# Reworking a Nanobody Loop Against an Acyl-Carrier-Protein Synthase

The target is holo-[acyl-carrier-protein] synthase from a Clostridiaceae bacterium.

Target sequence: MKVYTGTDIVQVSRIKNAIMTSKESFLDKVYTKKEQDYCNSKRAHMYESYAARFAVKEAVSKALGTGIGSDVGLLDVEVVNGERGKPNLILRGKAMELYNSLNIFSSDISISHTSENAIAFVVMIGE

Starting nanobody sequence: QVQLQESGGGLVQAGGSLRLSCAASGSFYGPEASGWYRQAPGKEREFVATITSGGSTKYADSVKGRFTISRDNAKNTVYLQMNSLKPEDTAVYYCAVIVRLSPNSTIKAEYWGQGTQVTVSS

Predicted complex (target, then binder):
């Protein structure tokens, strides 16, 4: 039995600055349209929501053993809200392939944030 | 791994009908959602229809009343019944599913088929 973990802390201000500087260019490279629609609906808290999703993408890539790069892209990991607002993930592309290769039988995520920072934690258990 | 196989495409005259099938094989836990998408030449892929594990359906406005999505869980197959076909429905139709690869996971995977051509002549 093997345990794979990833965590990431993201400053909300860094995400806000990236969005304000690069606008659609940054958003479209990092977030799906569904993620953007959700985050934008949070109005005053939208940058916290964007930072949280960025942290999830980074944490997942670390749990898969690569980090964000040529193997796992930011759009390979989509955060969706399940029933009762619980976060769920949809994996695509190389992230999905790596997940499959680890023979994972249980996994979960946790997200928390303040106005200043967002943190994501990922656990995957395989074999 | 999950593999999807579409079938049922072809050439049909306007006003005709076709039934597309998408059979899923491999190791997975119940599709959370299944759907059909289409891509016409020179256009982006667009949503056509989805069905959730609970049986809820959703359709693009352009196909409401003409297309019906359904599922046979025993065969791991999702269907798209297409009636009153129009030349505008001409496209490659893709099946997609969202599945869990393990029983206790909030992490899901999205799989796509290779597509099947539907051509509606006037």
């Amino acid at each position: 039995m093997k345990v794979y973990t990833g965590t990431d802390i993201v400053q909300v201000s860094r995400i806000k600055n990236a969005i304000m500087t690069s606008k659609e260019s940054f958003l479209d490279k990092v977030y799906t349209k569904k993620e953007q629609d959700y985050c934008n609906s949070k109005r005053a808290h939208m940058y916290e929501s964007y930072a949280a999703r960025f942290a999830v993408k980074e944490a997942v890539s670390k749990a898969l053993g690569t980090g964000i790069g040529s193997d796992v892209g930011l759009l390979d990991v989509e955060v969706v809200n399940g029933e009762r607002g619980k976060p769920n993930l949809i994996l695509r592309g190389k992230a999905m392939e790596l997940y499959n290769s680890l023979n994972i039988f249980s996994s979960d995520i946790s997200i928390s944030h303040t106005s200043e920072n967002a943190i994501a934690f990922v656990v995957m258990i395989g074999e | 791994q999950v593999q999807l196989q579409e079938s049922g495409g072809g050439l049909v005259q306007a006003g005709g009908s076709l039934r597309l099938s998408c059979a899923a094989s491999g190791s997975f836990y119940g599709p959370e959602a299944s759907g059909w998408y289409r891509q016409a030449p020179g256009k982006e892929r667009e949503f056509v229809a989805t069905i959730t594990s609970g049986g809820s359906t959703k359709y693009a406005d352009s196909v409401k009343g003409r297309f019906t999505i359904s599922r046979d869980n025993a065969k791991n197959t999702v269907y798209l019944q297409m009636n009153s076909l129009k030349p505008e429905d001409t496209a490659v139709y893709y099946c997609a599913v969202i599945v869990r690869l393990s029983p206790n996971s909030t992490i899901k995977a999205e799989y796509w088929g290779q597509g099947t051509q539907v051509t509606v002549s006037s």

Every structure and every binding outcome below is computed, not measured, and any of them could be mistaken.

1. The first variant is S102M, in the binder's CDR3 loop. Predicted change in binding for S102M: a decrease, so the starting design remains the current lead. Ser102 of the binder rests against Phe105 of the target. With Met102 the model no longer places the binder dependably, so no new contacts can be read. A likely reason is size: methionine is much bulkier than serine.

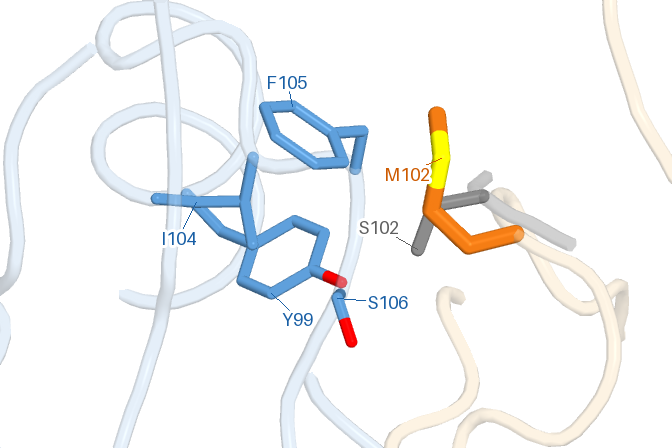
Close-up of S102M near the target's Tyr99, Ile104, Phe105 and Ser106, with the old side chain gray, the new one orange and the target's residues blue. The close-ups each come from a single predicted structure, whose polar contacts are dashed; the text follows the consensus of the predictions, so the two can differ.

2. The next variant is A109T, also in CDR3. The expectation is that A109T leaves binding about unchanged, and the current lead stays as it was. Ala109 touches the target's Met96; Thr109 keeps that contact and adds Tyr99. Nearby, the binder's Ile98 gains a contact with the target's Ile90. The contacts alone do not explain why these additions bring no predicted gain.

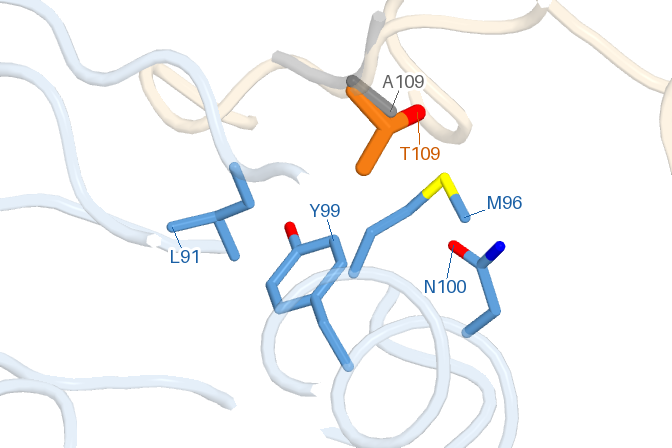
Close-up of A109T near the target's Leu91, Met96, Tyr99 and Asn100.

3. The third variant is K108M, one position earlier in CDR3. Measured against the current lead, K108M is predicted to raise affinity for the target, and it becomes the new lead. Both Lys108 and Met108 lie against the target's Asn88 and share backbone hydrogen bonds with Leu89 and Leu91. Around them, the binder's Ile98 gains contact with Ile90 of the target, while Ala109 loses Met96. Perhaps methionine helps because it carries no charge that must be kept in water.

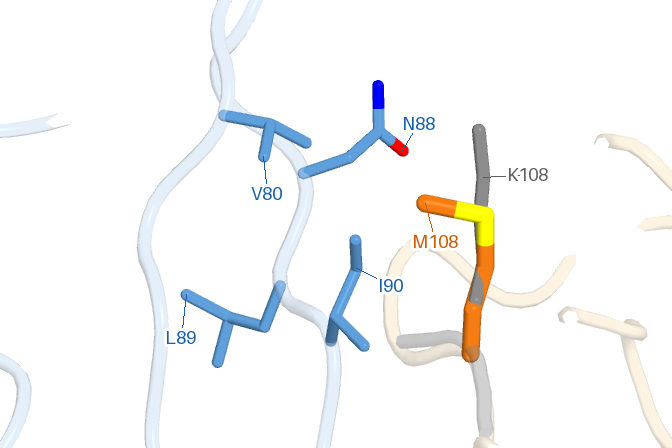
Close-up of K108M near the target's Val80, Asn88, Leu89 and Ile90.

4. This variant is N104H, toward the middle of CDR3. In terms of binding the target, N104H presumably makes the binder roughly the equal of the current lead, which is kept. Asn104 has only marginal contact with the target's Ser106 and Ser107, and His104 only marginal contact with Ser107. With so little interaction on either side of the change, a neutral prediction is unsurprising.

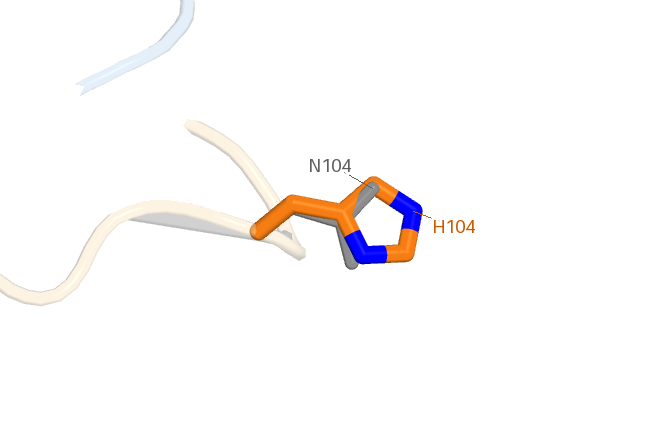
Close-up of N104H, where no target residue is close enough to be drawn.

5. A109V returns to position 109, now beside Met108. Predicted change in binding for A109V: an increase, and the variant becomes the current lead. Ala109 makes only slight contact with the target's Leu91 and Met96, whereas Val109 sits firmly against Met96 and Tyr99. The binder's Thr106 loses a contact with Lys86. Threonine reached the same two target residues without a predicted gain, though in an earlier background; valine's fully nonpolar side chain may suit them better.

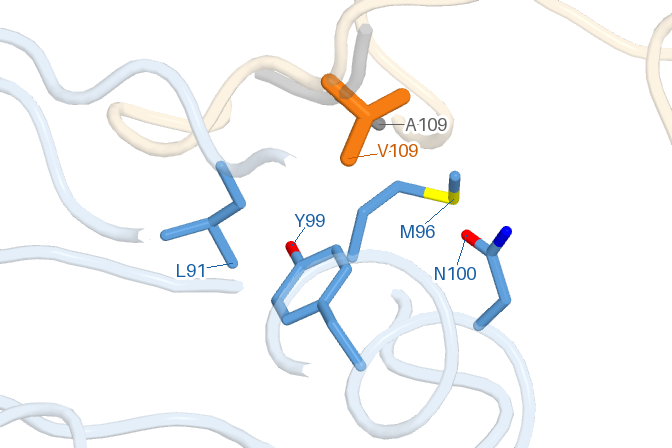
Close-up of A109V near the target's Leu91, Met96, Tyr99 and Asn100.

6. Two CDR3 changes come together here, S102Y and Y111Q. The expectation is that the pair weakens binding greatly, so the current lead stands. Ser102 touches the target's Phe105 and hydrogen-bonds to its backbone; Tyr111 lies against Met96 and hydrogen-bonds to Asn100. The variant has no dependable predicted placement. Tyrosine is far larger than serine, and glutamine lacks tyrosine's aromatic ring, so either change could be responsible.

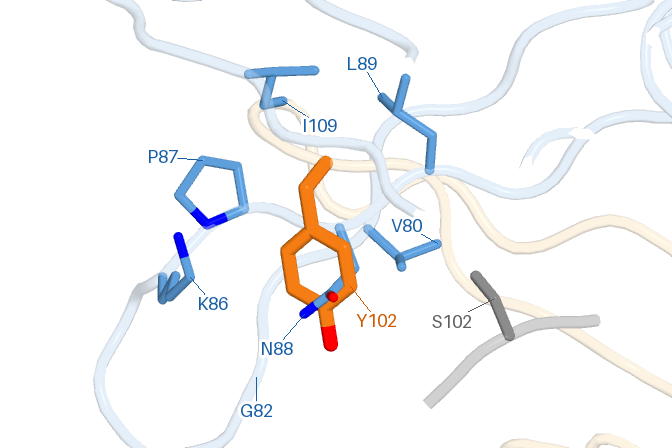
Close-up of S102Y, with the variant laid onto the earlier design's pose, near the target's Lys86, Asn88, Leu89 and Ile109.

7. This variant pairs L101N with S105T, both in CDR3. Measured against the current lead, the pair is predicted to raise affinity for the target, and both changes are carried forward. Leu101 rests on the target's Tyr99; Asn101 instead hydrogen-bonds to Asn100. Ser105 hydrogen-bonds to Tyr99 and Ser107, and Thr105 keeps only the bond to Ser107. The new pairing of two polar side-chain types at Asn101 and Asn100 may help, but nothing separates the two changes.

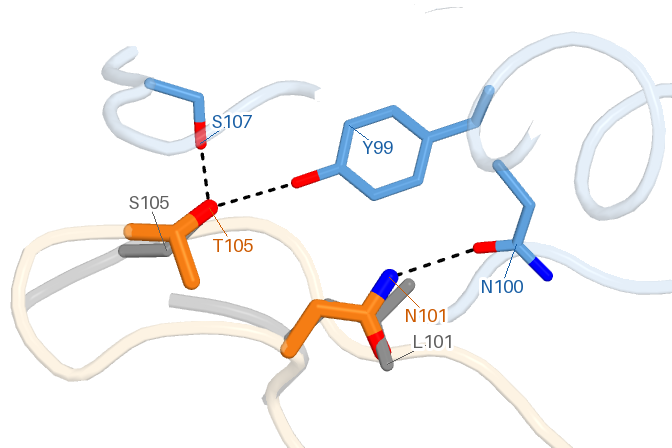
Close-up of L101N and S105T near the target's Tyr99, Asn100 and Ser107.

8. N104I and T105I place two isoleucines side by side in CDR3. In terms of binding the target, they presumably make the binder far inferior to the current lead, which is retained. Thr105's hydrogen bond to the target's Ser107 disappears, and Ile105 lies against Asn88 instead; Ile104 has no lasting contact. The binder also loses Asn101's bond to Asn100, Ser102's contact with Phe105 and Thr106's with Asn88, while Gln1 gains a hydrogen bond to the backbone of Asn100. Isoleucine's side chain cannot hydrogen-bond, which may explain part of the loss.

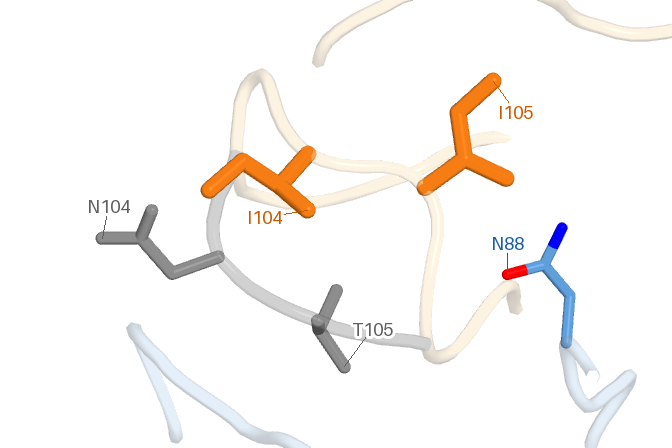
Close-up of N104I and T105I near the target's Asn88, with the old binder laid onto the new pose.

9. E110F changes an acidic residue near the end of CDR3 to an aromatic one. Predicted change in binding for E110F: a large decrease, leaving the current lead in place. Glu110 forms a salt bridge with the target's Arg92 and shares a backbone hydrogen bond with Leu91. Phe110 lies against Glu97 and Leu98 instead, the whole pose shifts, and Thr105 and Thr106 lose hydrogen bonds with Ser107. The likely reason is charge: phenylalanine has none to offer Arg92.

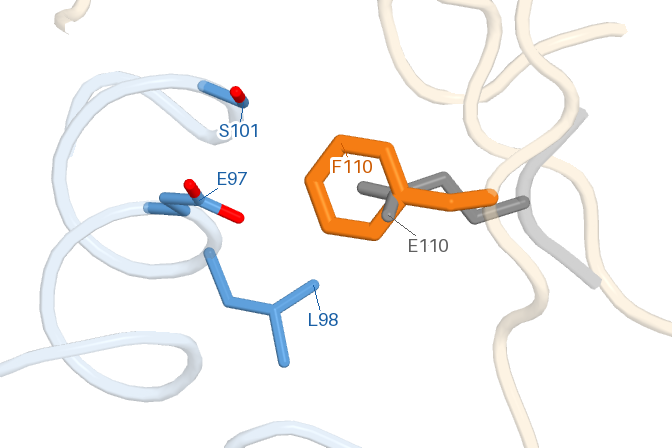
Close-up of E110F near the target's Glu97, Leu98 and Ser101, with the old binder laid onto the new pose.

10. R100S and T105Y are made together in CDR3. The expectation is that this pair weakens binding greatly, and the current lead is unchanged. Arg100 has only marginal contact with the target's Asn88, while Thr105 hydrogen-bonds to Ser107. The model finds no dependable placement for the variant. Tyrosine's bulk at position 105 is a plausible cause, but the loss of Arg100 cannot be ruled out.

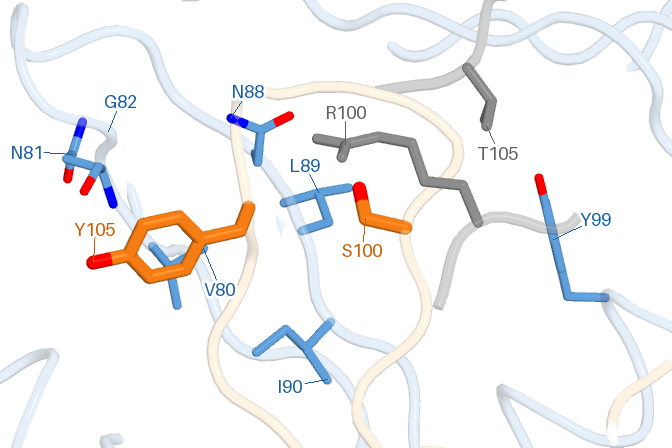
Close-up of R100S and T105Y, with the variant laid onto the earlier design's pose, near the target's Val80, Asn88, Leu89 and Tyr99.

11. T106E and I107L alter neighboring CDR3 residues. Measured against the current lead, the pair is predicted to lower affinity for the target sharply, and neither change is kept. Thr106 hydrogen-bonds to the target's Asp108, touches Asn88 and shares backbone hydrogen bonds with Leu89 and Ser107. Ile107 sits among Leu89, Leu91, Tyr99, Ser107 and Met124. The variant's placement is not dependable. Glutamate would bring a negative charge toward the negative Asp108, a possible reason, though the leucine is untested alone.

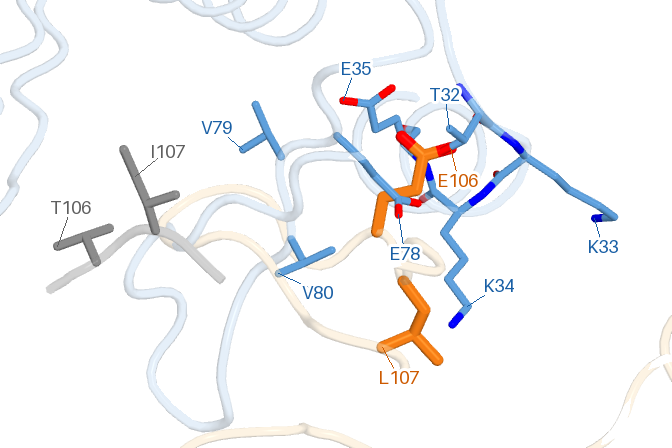
Close-up of T106E and I107L, with the variant laid onto the earlier design's pose, near the target's Thr32, Lys33, Lys34 and Glu78.

12. N104S and I107F are combined in this CDR3 variant. In terms of binding the target, they presumably make the binder inferior to the current lead, which stays. Ser104 gains a backbone hydrogen bond to the target's Ser106. Phe107 keeps Ile107's side-chain neighbors and adds Val60, Ile109 and Val122, but its backbone loses a hydrogen bond to Ser107. More contacts accompany a poorer prediction, and the contacts do not clearly explain it.

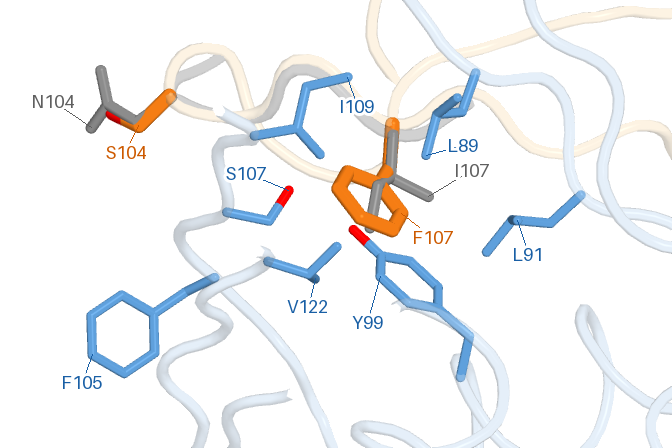
Close-up of N104S and I107F near the target's Leu89, Leu91, Tyr99 and Ile109.

13. G30R, in CDR1, is joined with T106V, in CDR3. Predicted change in binding for the pair: an increase, and the variant becomes the current lead. Neither Gly30 nor Arg30 has a lasting contact with the target. Val106 gives up Thr106's hydrogen bond to Asp108 but now lies against Ser107, Asp108 and Ile109 as well as Asn88, and still bonds through its backbone to Leu89 and Ser107. Nearby, Ile107 loses a backbone bond to Ser107, and Met108 a contact with Leu89. Valine's nonpolar side chain may suit Ile109, but the credit cannot be divided with certainty.

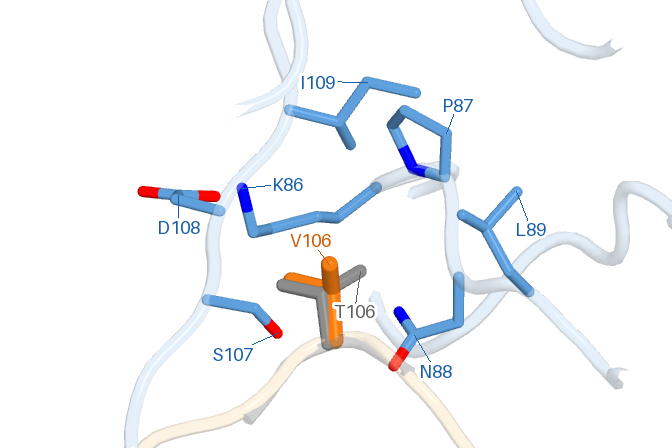
Close-up of T106V near the target's Asn88, Ser107, Asp108 and Ile109.

14. N104F puts an aromatic ring at position 104 of CDR3. The expectation is that N104F leaves binding about unchanged, and the current lead is kept. Asn104 and Phe104 alike rest on the target's Ser106 and bond through their backbones to Ser106 and Ser107; only Val106's contact with Ser107 is lost. Because the backbone makes those hydrogen bonds, the change of side chain may matter little.

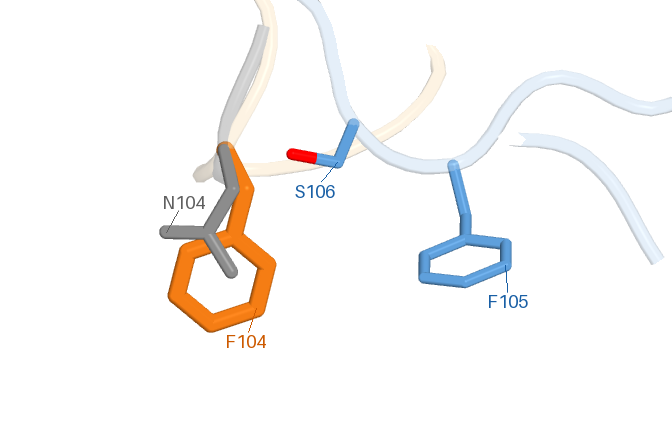
Close-up of N104F near the target's Phe105 and Ser106.

15. S102L and N104W are paired in CDR3. Measured against the current lead, the pair is predicted to lower affinity for the target sharply, so the lead holds. Leu102 still touches the target's Phe105 but loses Ser102's hydrogen bond to its backbone, as a nonpolar side chain must. Trp104 keeps only marginal contact with Ser106 and Ser107, without the backbone bonds, and Asn101 loses its bond to Asn100. The two changes cannot be told apart.

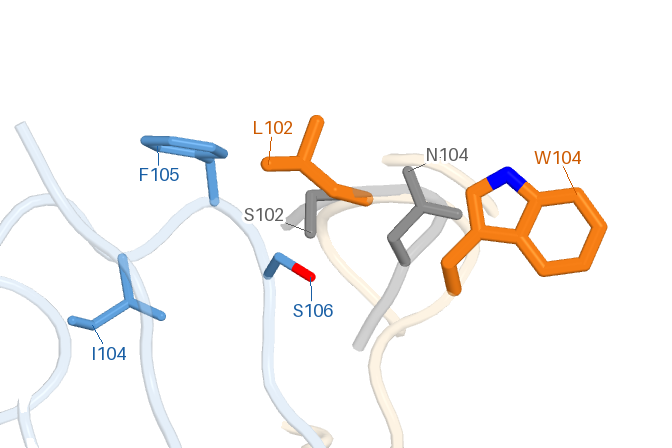
Close-up of S102L and N104W near the target's Ile104, Phe105 and Ser106.

16. T57I lies in CDR2. In terms of binding the target, T57I presumably makes the binder about on par with the current lead, which is unchanged. Neither Thr57 nor Ile57 has a lasting contact with the target, which fits a neutral prediction.

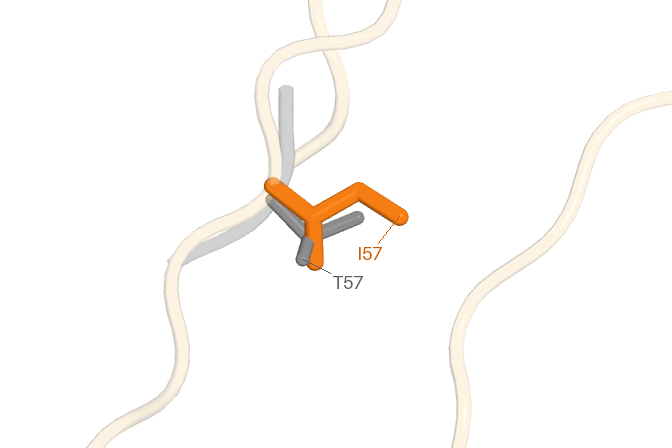
Close-up of T57I, where no target residue is close enough to be drawn.

The best design overall is the variant from paragraph 13, carrying G30R, L101N, S105T, T106V, K108M and A109V. It is predicted to bind far better than the starting design.

Final nanobody sequence: QVQLQESGGGLVQAGGSLRLSCAASGSFYRPEASGWYRQAPGKEREFVATITSGGSTKYADSVKGRFTISRDNAKNTVYLQMNSLKPEDTAVYYCAVIVRNSPNTVIMVEYWGQGTQVTVSS

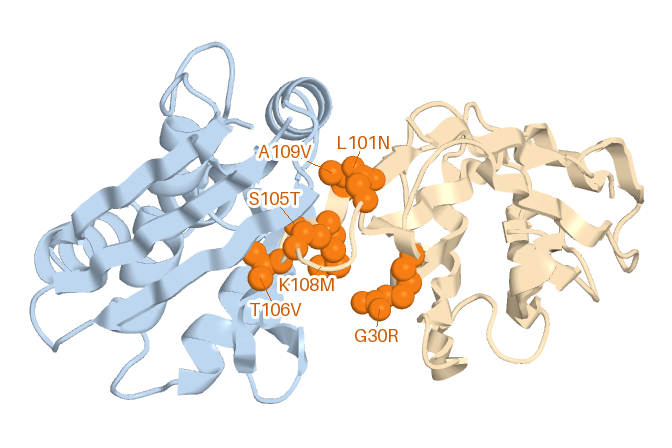
The whole final complex, with the target pale blue, the binder pale orange and the side chains that differ from the start shown as orange spheres.

## What this target wants from a binder

The predictions favor a CDR3 that runs along the target's 88–91 and 106–108 stretches, bonding largely through its backbone. Position 110 needs an acidic side chain for Arg92; phenylalanine there is strongly disfavored. Position 109 favors nonpolar valine against Met96 and Tyr99, and position 108 favors uncharged methionine over lysine.

Position 102 should stay a small serine: methionine alone is disfavored, and tyrosine and leucine both appear in losing pairs. Position 104 tolerates histidine or phenylalanine, so its side chain seems less critical, although isoleucine, serine and tryptophan occur in losing pairs.

Other lessons are less certain because changes came together. Asparagine at 101 and threonine at 105 are favored as a pair, hydrogen-bonding to Asn100 and Ser107. Valine at 106 is favored alongside Arg30, while glutamate there belongs to a losing pair. Isoleucine at 107 and tyrosine at 111 are best kept, since their replacements appear only in losing pairs. The main things to avoid are bulk at 102 and loss of the charge at 110.